Designing an antibody Fv against a response regulator

How does an antibody grip a surface where oily side chains lie among charged ones? This largely helical site on a response regulator mixes phenylalanines and leucines with acids and arginines, so a binder must cover nonpolar patches without burying charges that have no partner. All structures and outcomes here are computed rather than measured, so read every effect on binding as a prediction.

Target sequence: MHPESRPHTCNLLLVEDQFDLANLMEQALQQEGDQVTHAYSVFDALELLDTRQFDGAVLDVELRDGVVFPVADRLAELGVPYLFVSAVYDQLVPARHRGAPFVAKPFHLEKLQRAVQHAISGSRATGSAGPDSSPRNQTPPRKTC

Starting design: VH: QVQLQESGPGLVKPSETLSLTCTVSGFPRPSRMAHWVRQAPGKGLEWLGVILSPEYTYYNTPFTSRLTISVDTSKNQFSLKLSSVTAADTAVYYCARLPDSALKHWGQGTLVTVSS VL: EIVLTQSPDFQSVTPKEKVTITCRASQSVDIFLHWYQQKPDQSPKLLIKHATELLSGIPSRFSGSGSGTDFTLTINSLEAEDAATYYCQQTFGEILTFGQGTKLEIK

Numbering is sequential along each chain. Binder residues are marked VH or VL, and unmarked residues belong to the target.

1. What happens when the starting design takes VH P99H, VL D30R and VL F92Q? The variant outperforms it in silico and becomes the running best. Where VH Pro99 only grazes Glu47, histidine packs against that acid and hydrogen-bonds to it. VL Arg30 turns a faint contact with Phe19 into packing and bonds to the Asp17 backbone, despite nearing the like-charged Arg64. VL Gln92 stays against Arg64 without the former backbone hydrogen bond, and VH Arg97 loses its salt bridge to Glu47. The gains plausibly outweigh these losses, but no single substitution can take the credit.

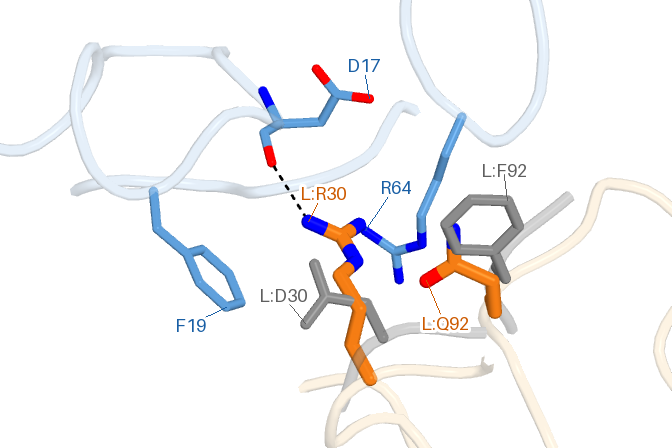
VL D30R and VL F92Q, with old side chains gray, new ones orange, and target Asp17, Phe19 and Arg64 blue. Dashes in these pictures mark polar contacts in a single prediction; a bond that most other predictions lack is treated as absent in the text.

2. How do VH Y56Q, VL R30K and VL L96P fare together? They underperform the running best in silico by a wide margin. Beforehand, VH Tyr56 rests on Pro70 and hydrogen-bonds to Arg96, VL Arg30 engages Asp17 and Phe19, and VL Leu96 lies against Phe43. The variant cannot be placed reliably, so its contacts are unknown. Losing the aromatic ring or constraining a loop with proline could each contribute.

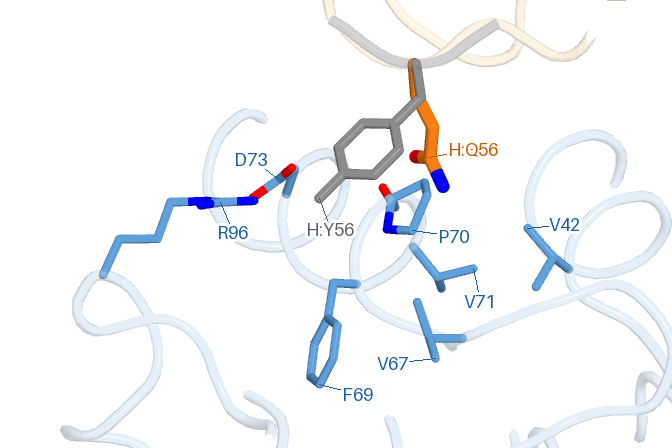
VH Y56Q near target Phe69, Pro70 and Arg96.

3. What does the charge reversal VL E94K do? In silico it outperforms the running best, and it is kept. Glutamate and lysine both pack against Asp65 from CDR-L3, while elsewhere VH Arg29 gains contact with Asp50. No salt bridge appears, but a positive side chain probably suits the acidic Asp65 better than another acid does.

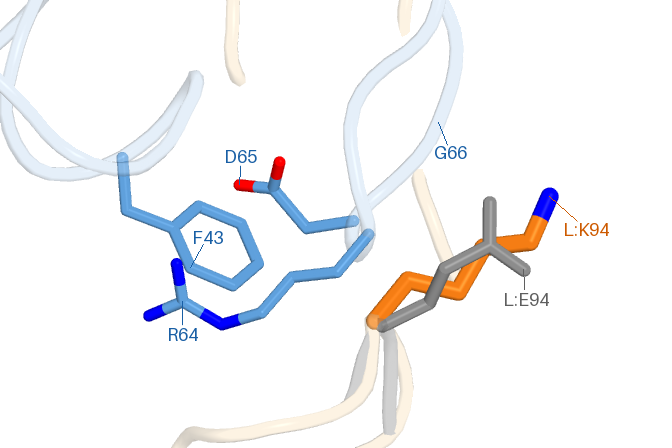
VL E94K near target Arg64, Asp65 and Gly66.

4. Does VL T91S make a difference? It roughly ties the running best in silico and is not adopted. Threonine and serine both hydrogen-bond to Arg64 through their backbone, which may explain why the missing methyl group matters little.

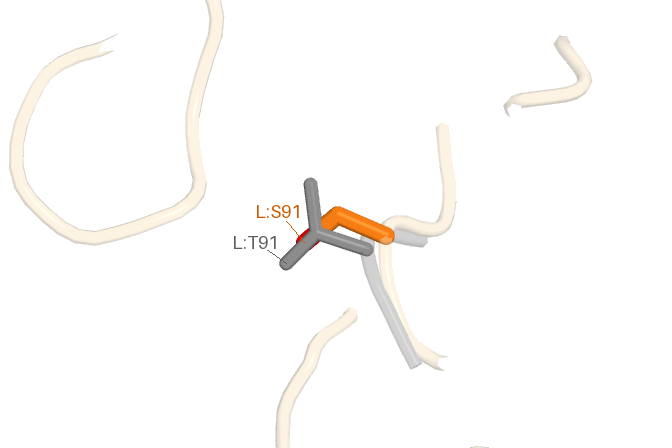
VL T91S, with no target residue close enough to be drawn.

5. What follows from VH P30H? The computed result is about level, so proline stays. This CDR-H1 position keeps its backbone hydrogen bond to Arg74, although neighboring VH Arg29 slips off Asp50. Again, a main-chain contact seems to tolerate a different side chain.

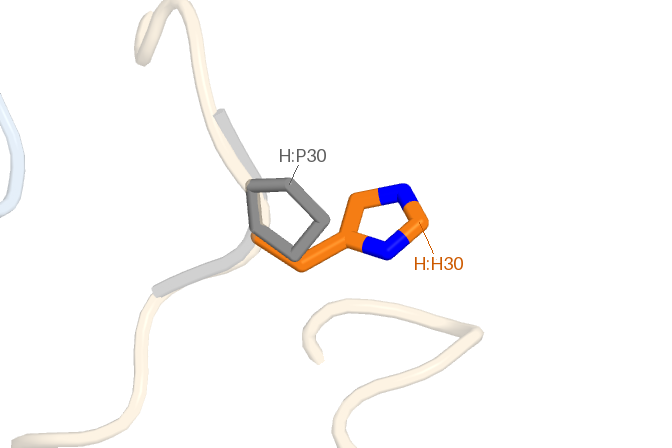
VH P30H, with no target residue within drawing range.

6. How does the combination of VH Y58A, VH D100R and VL G93L compare? It underperforms in silico and is dropped. VH Asp100 hardly reaches the target, whereas arginine forms a salt bridge with Asp44, bonds to the His38 backbone and touches Leu48, though close to the positive Arg52. Alanine gives up the contacts of VH Tyr58 with Phe43 and the Asp65 backbone, and VL position 93 remains marginal. CDR-H1 also loses contacts with Asp50 and Arg74. Attractive new bonds can thus accompany a net loss, whose cause is not isolated here.

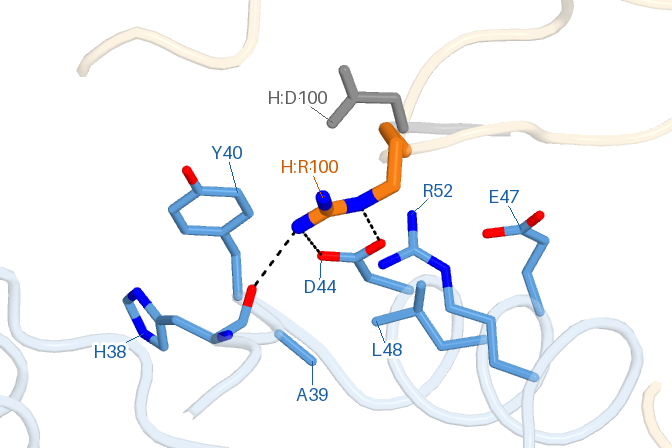
VH D100R near target His38, Asp44, Leu48 and Arg52.

7. What is the effect of VH F27E? This substitution underperforms in silico, leaving the running best unchanged. The phenylalanine lies against Asp50 and Thr51, while glutamate finds no lasting contact. VH Pro28 also parts from Asp50, and VL Ile31 from Phe19. The likely cost is trading a broad packing surface for a negative charge beside an acid.

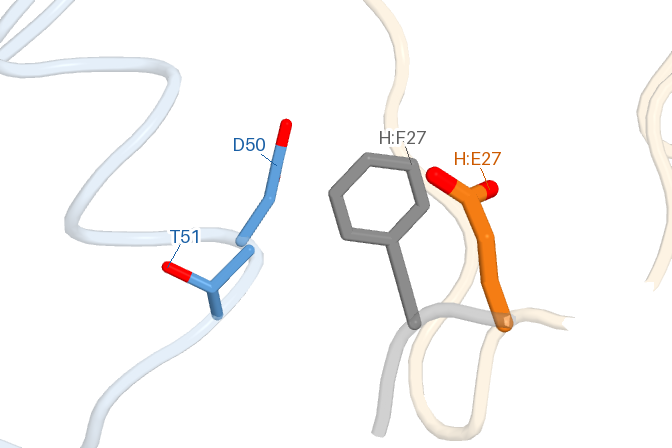
VH F27E near target Asp50 and Thr51.

8. Where do VH R29S, VH Y58W and VL R30G lead? The variant greatly underperforms in silico and is discarded. In the running best, VH Arg29 bonds to the backbone of Leu49 and Arg52, VH Tyr58 to that of Asp65, and VL Arg30 to that of Asp17. No trustworthy bound arrangement emerges afterward. Serine and glycine lack arginine's reach, and tryptophan adds bulk, but these possible causes cannot be separated.

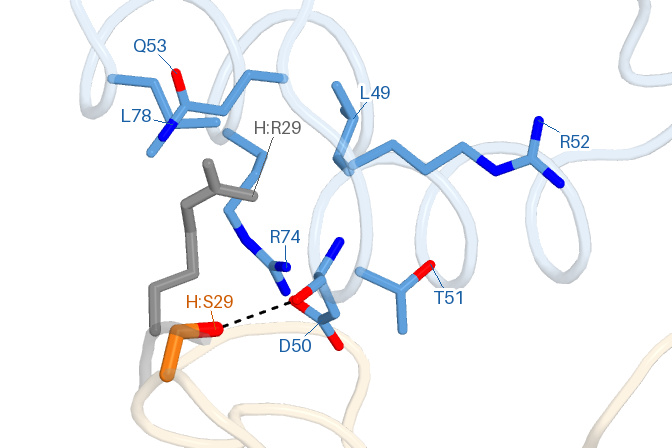
VH R29S near target Leu49, Asp50, Arg52 and Leu78.

9. What about VH R32L, VH R97T and VH H99Y? In silico they underperform heavily, and none is retained. The original arginines form salt bridges, VH Arg32 with Glu77 and VH Arg97 with Asp50, while VH His99 hydrogen-bonds to Glu47. The new complex is too uncertain to read, but leucine and threonine cannot make salt bridges, so lost charge pairing is a reasonable suspect.

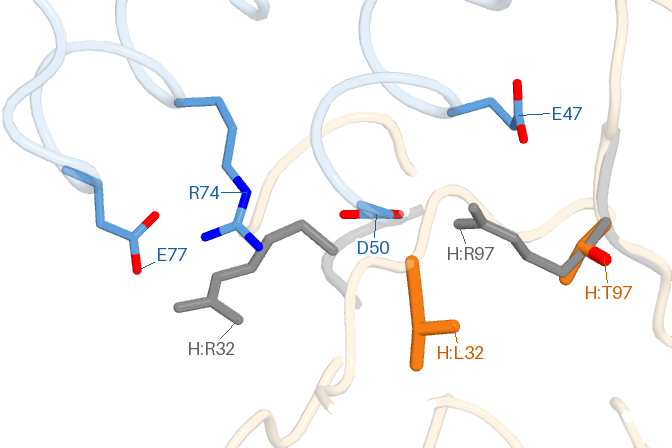
VH R32L and VH R97T near target Glu47, Asp50, Arg74 and Glu77.

10. How does the design respond to VH L98I? The variant outperforms the running best in silico and replaces it. Leucine at this CDR-H3 position contacts Phe43 and Asp44, whereas isoleucine contacts only Phe43. Moving the branch point may fit the ring better or keep nonpolar atoms off the acid, though the contacts do not settle this.

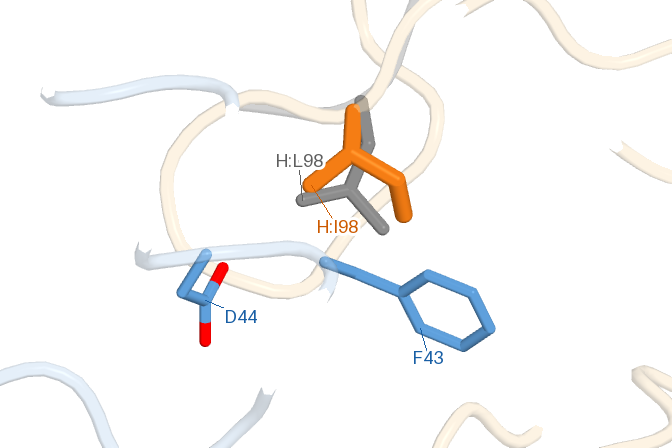
VH L98I near target Phe43 and Asp44.

11. What comes of VH M33W, VH Y56I and VH H99K? The set underperforms sharply in silico, so the running best stands. Before the change, VH Met33 nestles against Phe43, Leu46 and Glu47, VH Tyr56 engages Phe69, Pro70 and Arg96, and VH His99 bonds to Glu47. Without a dependable model of the variant, crowding by tryptophan and loss of the tyrosine and histidine contacts remain conjectures.

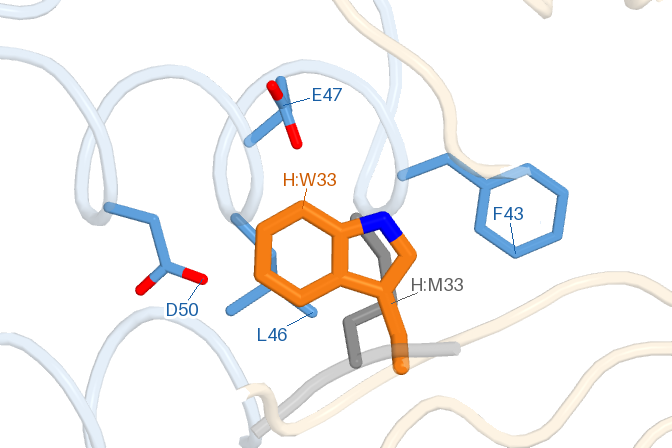
VH M33W near target Phe43, Leu46, Glu47 and Asp50.

12. Does VH D100I shift the balance? It underperforms in silico, and aspartate remains. Both side chains merely brush Asp44 and Glu47, so the contacts do not explain the decline.

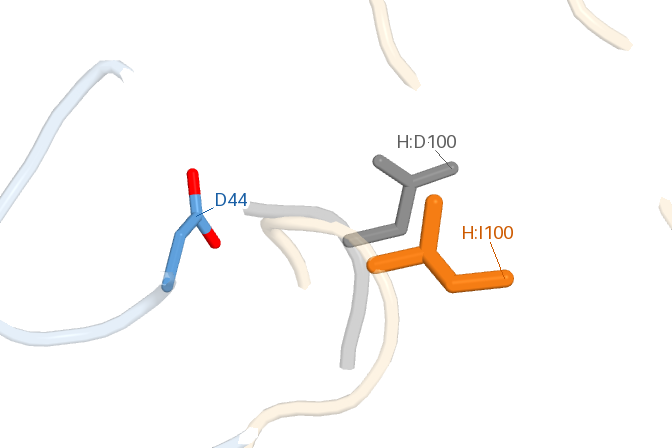
VH D100I near target Asp44.

13. How does VH Y58V perform? It about matches the running best in silico and is not carried forward. Tyrosine hydrogen-bonds to the Asp65 backbone, while valine has no stable contact. That bond appears dispensable, perhaps because water can replace it.

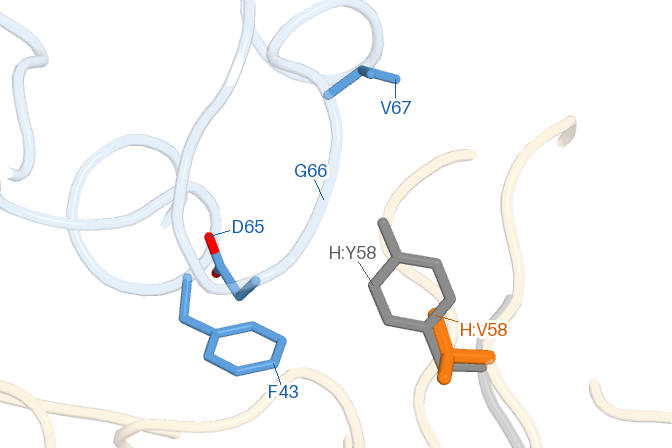
VH Y58V near target Phe43, Asp65, Gly66 and Val67.

14. What does VH Y56V bring? By a large margin, it underperforms in silico and is set aside. This CDR-H2 tyrosine covers Phe69 and Pro70 and hydrogen-bonds to Arg96, whereas the valine variant has no credible placement. Valine offers neither the ring nor its hydroxyl, which suggests that one or both matter. The earlier variants with glutamine or isoleucine here fit that reading, although they carry other substitutions too.

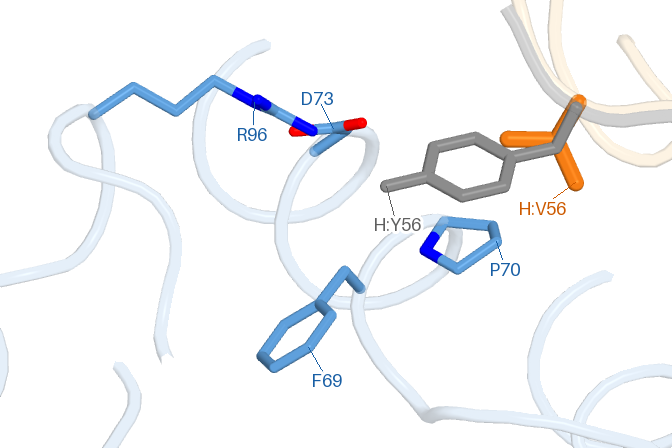
VH Y56V near target Phe69, Pro70, Asp73 and Arg96.

The overall best design comes from trial 10 and carries VH L98I and P99H with VL D30R, F92Q and E94K. It far outperforms the starting design in silico, and its interface is predicted with moderate confidence.

Final design: VH: QVQLQESGPGLVKPSETLSLTCTVSGFPRPSRMAHWVRQAPGKGLEWLGVILSPEYTYYNTPFTSRLTISVDTSKNQFSLKLSSVTAADTAVYYCARIHDSALKHWGQGTLVTVSS VL: EIVLTQSPDFQSVTPKEKVTITCRASQSVRIFLHWYQQKPDQSPKLLIKHATELLSGIPSRFSGSGSGTDFTLTINSLEAEDAATYYCQQTQGKILTFGQGTKLEIK

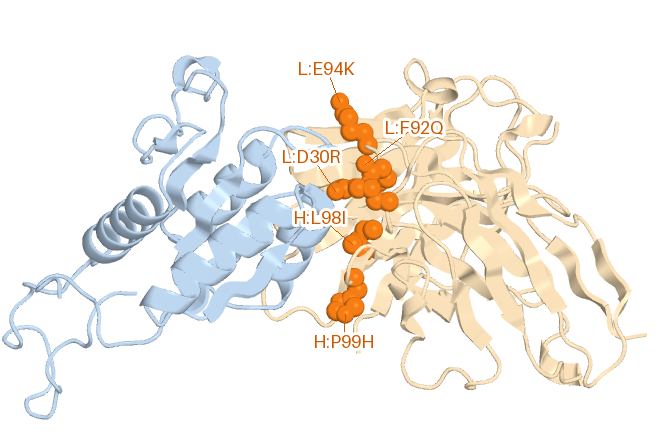
The whole final complex, with the target pale blue, the binder pale orange and side chains that differ from the start as orange spheres.

The predictions favor a nonpolar cluster around Phe43, including VH Met33, VH Val50, VH Leu52 and VL Leu96, with isoleucine preferred over leucine at VH 98. They also favor aromatic rings at two flanking positions: VH Tyr56 against Phe69 and Pro70, and VH Phe27 against Asp50 and Thr51.

Around these, the favored design meets acids with positive or hydrogen-bonding side chains: VL Lys94 at Asp65, VH His99 at Glu47, VH Arg97 at Asp50 and VH Arg32 at Glu77. Long arginines at VH 29 and VL 30 reach the target's backbone. Of these polar choices, only the lysine is tested alone. VH 30, VH 58 and VL 91 each tolerate the single substitution tried. The predictions argue against an acid at VH 27 or VL 94, against losing the tyrosine at VH 56, and against isoleucine at VH 100, however idle the aspartate there looks.